# Editing a nanobody against a response regulatory domain-containing protein

The target is a response regulatory domain-containing protein from Cytophagales.

Target sequence: MADTKTILIAEDSSVILNLTKKILELQNYKIVTAKNGREVLNQVEKQKIDAILMDLNIPIKNGMDCTREIRNHENKEIAGVPIIAVTGNANNYTMEEFKEAGINAYLPKPLDFDMLVQTVKQYVS

Starting nanobody, numbered sequentially along the chain: QVQLVESGGGLVQAGGSLRLSCTASGRTDSLSLIAWFRQAPGKERDRVSAIVPMFSNTWYHDSVKGRFTISRDNAKNTVYLQMNSLKPEDTAVYYCAARESSPNPISVKYPYWGQGTQVTVSS

Predicted starting complex, target first:
Amino acid sequence: MADTKTILIAEDSSVILNLTKKILELQNYKIVTAKNGREVLNQVEKQKIDAILMDLNIPIKNGMDCTREIRNHENKEIAGVPIIAVTGNANNYTMEEFKEAGINAYLPKPLDFDMLVQTVKQYVS
Amino acid sequence: QVQLVESGGGLVQAGGSLRLSCTASGRTDSLSLIAWFRQAPGKERDRVSAIVPMFSNTWYHDSVKGRFTISRDNAKNTVYLQMNSLKPEDTAVYYCAARESSPNPISVKYPYWGQGTQVTVSS
Repeated sequence: MADTKTILIAEDSSVILNLTKKILELQNYKIVTAKNGREVLNQVEKQKIDAILMDLNIPIKNGMDCTREIRNHENKEIAGVPIIAVTGNANNYTMEEFKEAGINAYLPKPLDFDMLVQTVKQYVS
Repeated sequence: QVQLVESGGGLVQAGGSLRLSCTASGRTDSLSLIAWFRQAPGKERDRVSAIVPMFSNTWYHDSVKGRFTISRDNAKNTVYLQMNSLKPEDTAVYYCAARESSPNPISVKYPYWGQGTQVTVSS
């Protein structure tokens, strides 16, 4: 009996969020959603999250700052959660900036759903 | 403007190995996804494998999983496809393709393509 893995999707576009949710639910994940950085932080406190798909351009607290805050969390399980960055503006970031914030992987927009599925599996298996 | 050049194709016996290389030049900093496609005679191009150069996360088509390995050397702007346990059905022209990130949520198009390298696997 394998435990159901929980994926948090942080995305403020309802279209992208719903499509991403549907694709991952077909892989038998439990999906939790957040439309801004505050909601991301609330969700990681509220329940166990096995991986985060973090759109870097979410309002209130952007994805890079959310990542830094999660990495500084006292609870090592929360602080160590796999974080997969998602952005359509990859040129705004360097590899050094991603590593400094604690990002584990990157998926460019538009999302390649085959790659999304395999990348998530790598981090939650 | 990005240019892609494939190399490493050839003739090999079934069960053999080949390593393909794809070297990128031009504005390579903008590339967010690099993929290998193949096209057998009379068939459409199919994606075989893909890699995100920045983080090396990968994807494989089920038909090659466990036999092929995609990797990259960012210092050389080169992506490799190591092809092991080759079968006659792997015979195709192999193309390297690349794309940039885009805010458009719908389109996953590859604007940059190499000229292709022939791989022939004899029985």

All structures and binding outcomes here are computed predictions, not measurements.

## Trial 1

Q: Do tyrosine in place of Ser30 and histidine in place of Ser102 help the nanobody's predicted binding, hurt it, or neither?

A: Neither, so the starting design stays. In CDR1, Tyr30 rests against target Asn91, which serine only grazes. In CDR3, His102 keeps the hydrogen bond to target Lys109, a backbone pairing that uses neither side chain.

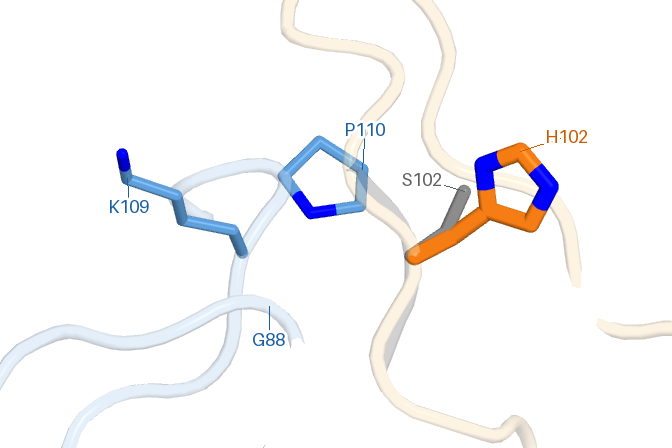
Histidine (orange) in place of Ser102 (gray), with target Gly88, Lys109 and Pro110 (blue). Here and below, any dashes link polar atoms that lie close in one sampled model; the text goes by what most predictions agree on, which may be fewer bonds.

## Trial 2

Q: With phenylalanine in place of Asn57 and lysine in place of Arg99, how does predicted binding compare with the best design so far?

A: It falls behind, and both edits are dropped. In CDR2, Phe57 lies against target Ala105 and Tyr106 but loses the hydrogen bond to the latter's backbone. In CDR3, Lys99 loses arginine's bond to the backbone of target Pro110 and finds no steady partner. Either loss could matter.

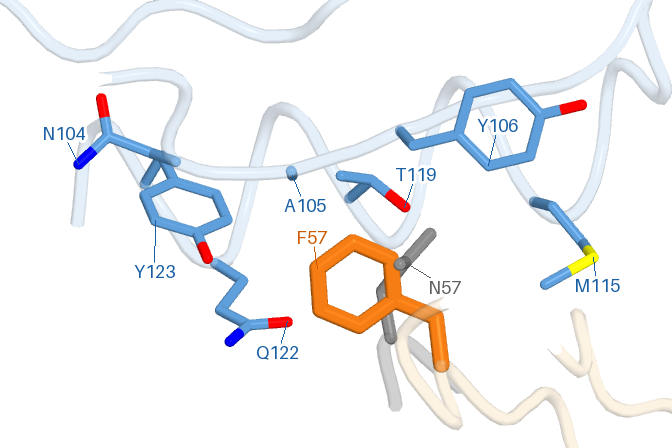
Phenylalanine in place of Asn57, with target Ala105 and Tyr106.

## Trial 3

Q: True or false: aspartate in place of Ser101 and glycine in place of Ser107 weaken predicted binding.

A: False; it is about the same, and neither is kept. Asp101 trades a hydrogen bond to the backbone of target Gly88 for bonds to target Tyr106 and the Ala90 backbone. The cost of burying a charge may offset the gain. Binder position 107 only brushes target Pro110 either way.

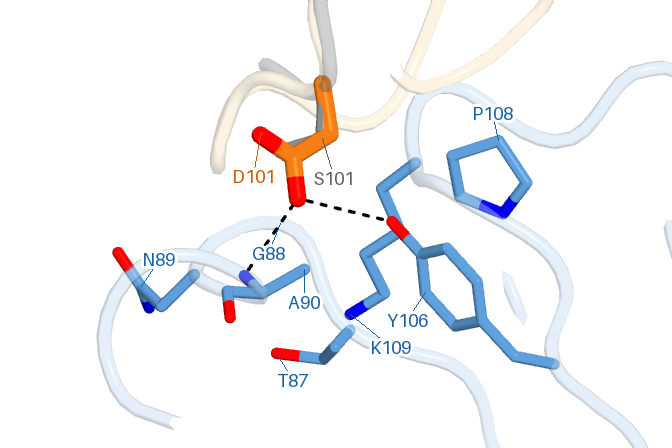
Aspartate in place of Ser101, with target Gly88, Ala90 and Tyr106.

## Trial 4

Q: Is valine in place of Ser32 predicted to be helpful, harmful or neutral?

A: Neutral, so serine stays. Both small side chains sit against target Pro108, and making this CDR1 contact more hydrophobic appears to add little.

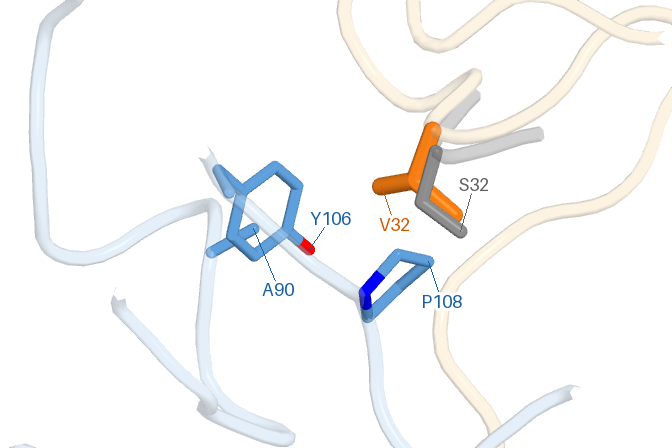
Valine in place of Ser32, with target Ala90, Tyr106 and Pro108.

## Trial 5

Q: How does serine in place of Pro105 stack up against the best design so far?

A: It is ahead in predicted binding and is carried forward. Either residue only skims target Pro110, but binder Ser101 now meets target Pro108, and binder Pro103 meets target Gly88 and Asn89. Framework Arg47 loses its salt bridge to target Asp114. Removing proline's rigid ring may let CDR3 settle more closely.

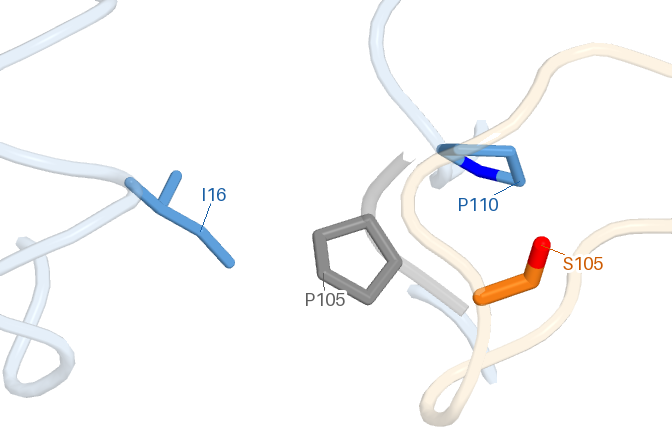
Serine in place of Pro105, with target Ile16 and Pro110.

## Trial 6

Q: True or false: glutamate in place of Asp29 and asparagine in place of Leu33 reduce modelled binding.

A: False; it holds level, and neither is adopted. Binder position 29 remains at the fringe of target Asn91. Polar Asn33 gives up leucine's hydrophobic contact with target Met115, while binder Arg47 regains its bridge to target Asp114, perhaps compensating.

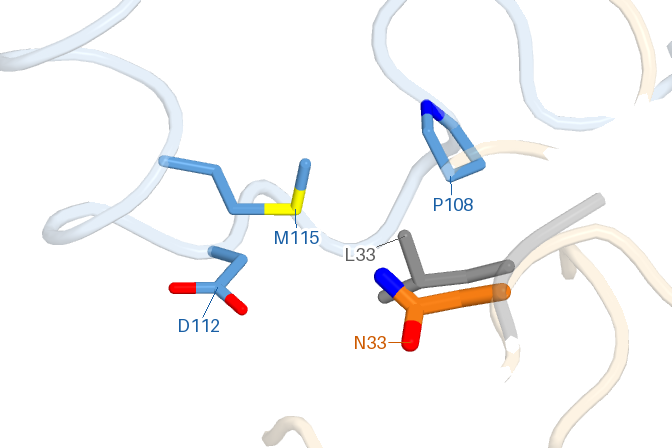
Asparagine in place of Leu33, with target Pro108, Asp112 and Met115.

## Trial 7

Q: Does glycine in place of Asn57 help, hurt or leave predicted binding unchanged?

A: It changes little, so asparagine stays. The hydrogen bond to the backbone of target Tyr106 disappears, while binder Met54 shifts from target Met95 to Tyr93 and Thr94. That bond seems dispensable, at least when neighbours can adjust.

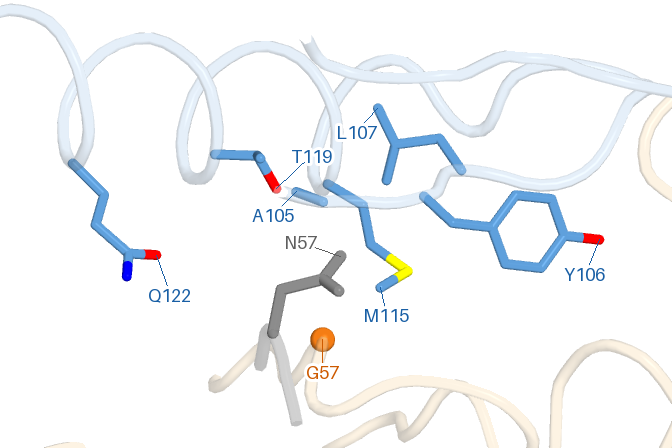
Glycine in place of Asn57, with target Tyr106 and Met115.

## Trial 8

Q: With tryptophan in place of Leu33 and isoleucine in place of Val52, where does the binder stand against the best design so far?

A: Behind it in predicted binding, so both are discarded. Each larger residue adds contact with target Pro108, and Trp33 also reaches target Asp112. However, binder Ser32, Met54 and Phe55 lose contact with target Tyr106, Met95 and Ile103, respectively. Extra bulk from either edit may displace its neighbours.

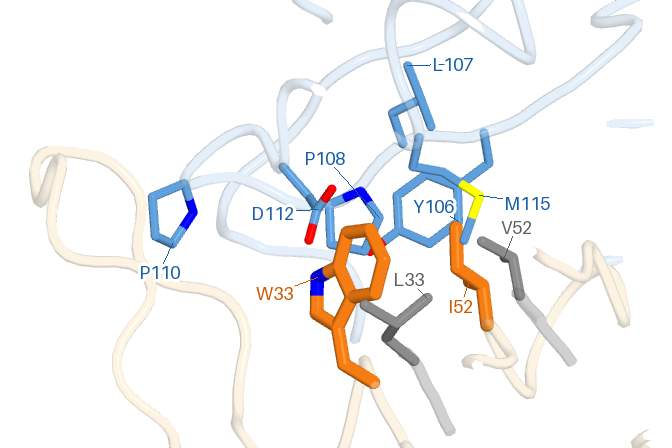
Tryptophan in place of Leu33 and isoleucine in place of Val52, with target Tyr106, Pro108, Asp112 and Met115.

## Trial 9

Q: True or false: with aspartate in place of Arg99 and glycine in place of Pro103, the nanobody is expected to bind less well.

A: True, and neither is kept. Aspartate cannot donate arginine's hydrogen bond to the backbone of target Pro110 and hardly reaches that residue. Gly103 gives up proline's fit against target Gly88 and Asn89. This trial cannot separate the two effects.

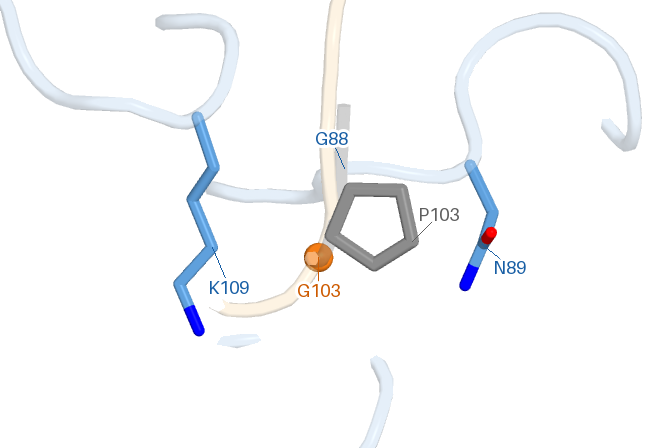
Glycine in place of Pro103, with target Gly88, Asn89 and Lys109.

## Trial 10

Q: How do serine in place of Asn104 and alanine in place of Ser105 rate: helpful, harmful or neutral?

A: Neutral in the prediction, so neither is retained. Binder position 104 has no lasting target contact either way, while Ala105 leans on target Pro110. Serine's hydroxyl therefore seems unnecessary at 105.

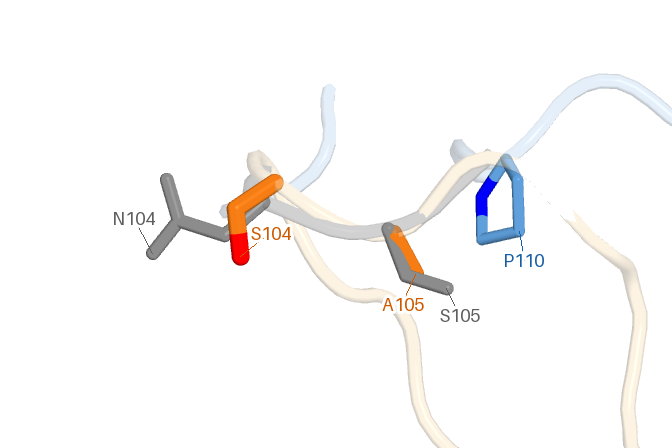
Serine in place of Asn104 and alanine in place of Ser105, with target Pro110.

## Trial 11

Q: How do serine in place of Asp29 and glycine in place of Pro103 compare with the best design so far?

A: Predicted binding is roughly level, and both are set aside. Ser29 stays marginal to target Asn91, and Gly103 again loosens contact with target Gly88 and Asn89. Since glycine is tolerated here, Asp99 is the likelier cause of the decline in trial 9.

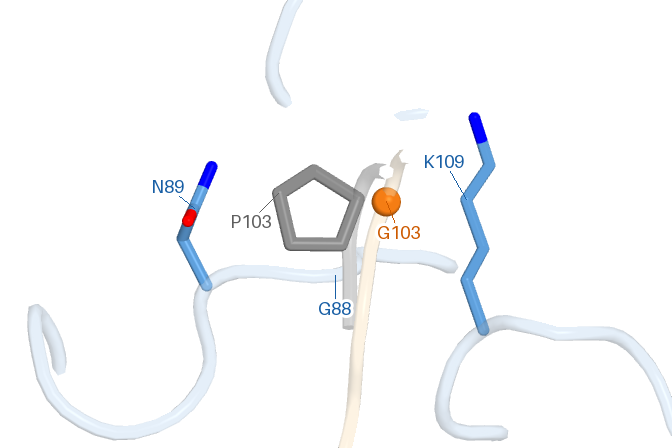
Glycine in place of Pro103, with target Gly88, Asn89 and Lys109.

## Trial 12

Q: True or false: threonine in place of both Val52 and Asn57 weakens computed binding.

A: False; it improves, and both edits carry forward. Thr52 holds target Tyr106 and exchanges target Met115 for Pro108. Thr57 preserves the bond to the target Tyr106 backbone. Nearby, binder Met54 gains target Ala90 and Thr94, and binder Phe55 gains target Met95. Together, the compact threonines may seat CDR2 better along the target strand.

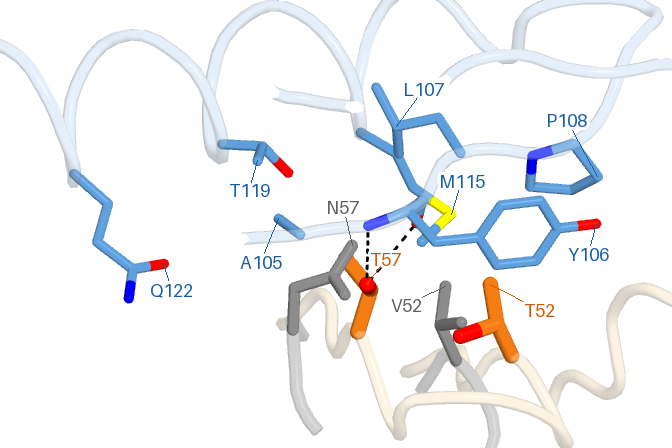
Threonine in place of Val52 and Asn57, with target Tyr106, Pro108 and Met115.

## Trial 13

Q: Do phenylalanine in place of Met54 and tryptophan in place of Arg99 help predicted binding, hurt it, or neither?

A: Neither, so the pair is not adopted. Phe54 keeps methionine's contacts and adds target Tyr93. Trp99 loses the hydrogen bond but lies along target Pro108, Lys109 and Pro110. Its broad ring may substitute for that bond, or the edits may cancel out.

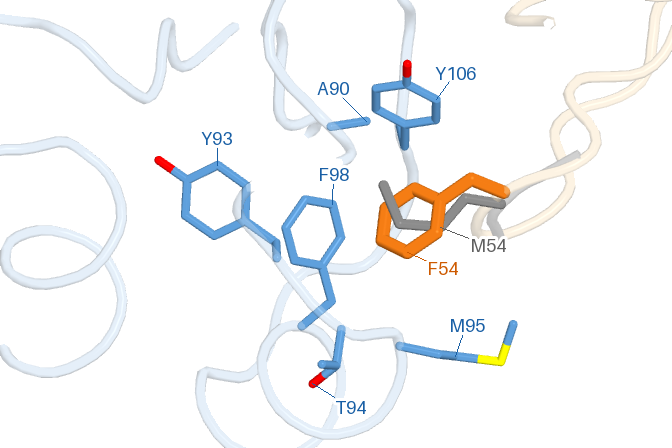
Phenylalanine in place of Met54, with target Tyr93, Met95, Phe98 and Tyr106.

## Trial 14

Q: How do alanine in place of Pro103 and arginine in place of Ser105 fare against the best design so far?

A: Modelled binding is about level, and neither is kept. Ala103 reduces proline's contact with target Gly88 to a light touch. Arg105, like serine, only grazes target Pro110, suggesting that its length and charge go unused.

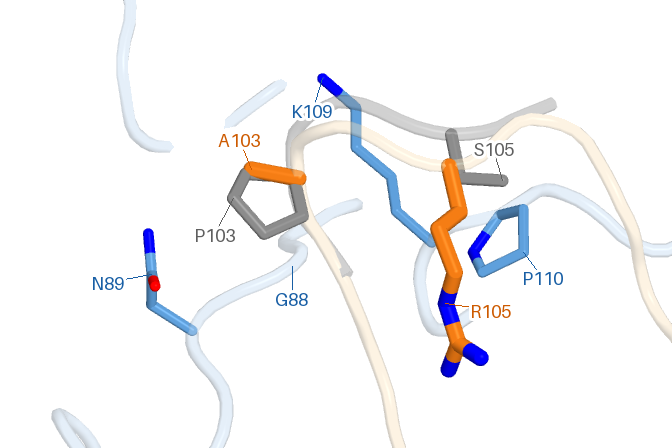
Alanine in place of Pro103 and arginine in place of Ser105, with target Gly88 and Pro110.

## Trial 15

Q: True or false: valine in place of Leu33 and phenylalanine in place of Met54 lower predicted affinity.

A: False; it rises, and both are kept. The shorter Val33 meets target Pro108 instead of Met115. Phe54 again adds target Tyr93 to a patch that includes target Met95, Phe98 and Tyr106. An aromatic ring plausibly suits these hydrophobic neighbours, but neither edit is tested alone, so the credit is shared.

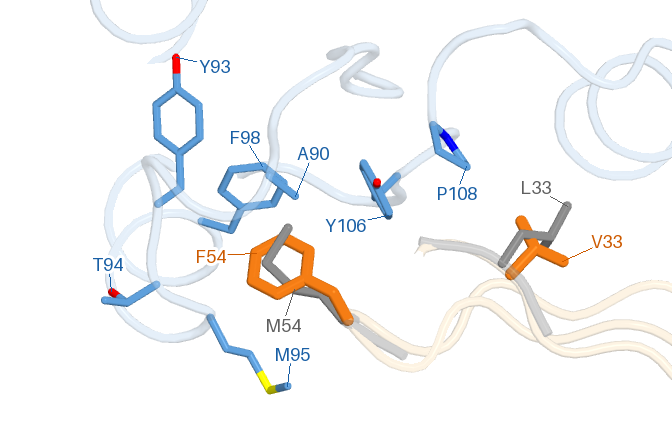
Valine in place of Leu33 and phenylalanine in place of Met54, with target Tyr93, Phe98, Tyr106 and Pro108.

## What the predictions favor

The best design overall comes from trial 15. It carries Val33, Thr52, Phe54, Thr57 and Ser105 and is predicted to bind far better than the start, with a confidently modelled interface.

Final sequence: QVQLVESGGGLVQAGGSLRLSCTASGRTDSLSVIAWFRQAPGKERDRVSAITPFFSTTWYHDSVKGRFTISRDNAKNTVYLQMNSLKPEDTAVYYCAARESSPNSISVKYPYWGQGTQVTVSS

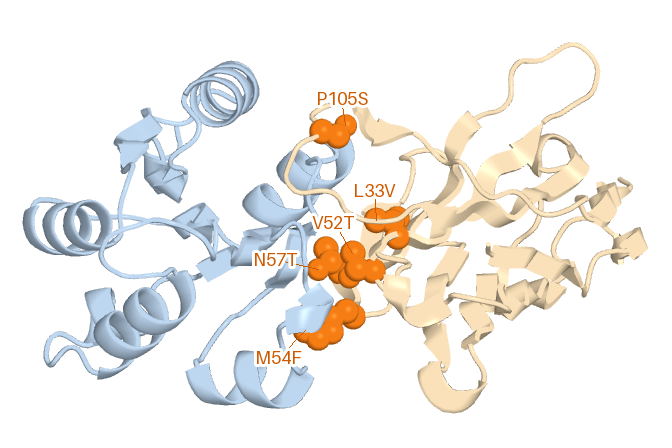
The final complex, with the target pale blue, the binder pale orange and side chains that differ from the start as orange spheres.

The predictions favor aromatic side chains at binder positions 54 and 55, covering the hydrophobic patch around target Met95, Phe98 and Tyr106. They favor compact residues at binder positions 32, 33 and 52 against target Pro108, and a small polar residue at binder position 57, although its hydrogen bond appears optional.

In CDR3, they favor replacing Pro105 and keeping a residue at 99 that engages target Pro110, as arginine does. Binder Ser101 and Ser102 bond to the backbones of target Gly88 and Lys109.

Other contacts persist untested by edits. Binder Trp59 lies against target Asp114, Met115 and Gln118, the binder Tyr60 backbone bonds to target Gln118, and binder Arg47 pairs with target Asp112 and Asp114.

The combinations to avoid, each predicted to weaken binding, are added bulk at binder positions 33 and 52, Phe57 with Lys99, and Asp99 with Gly103.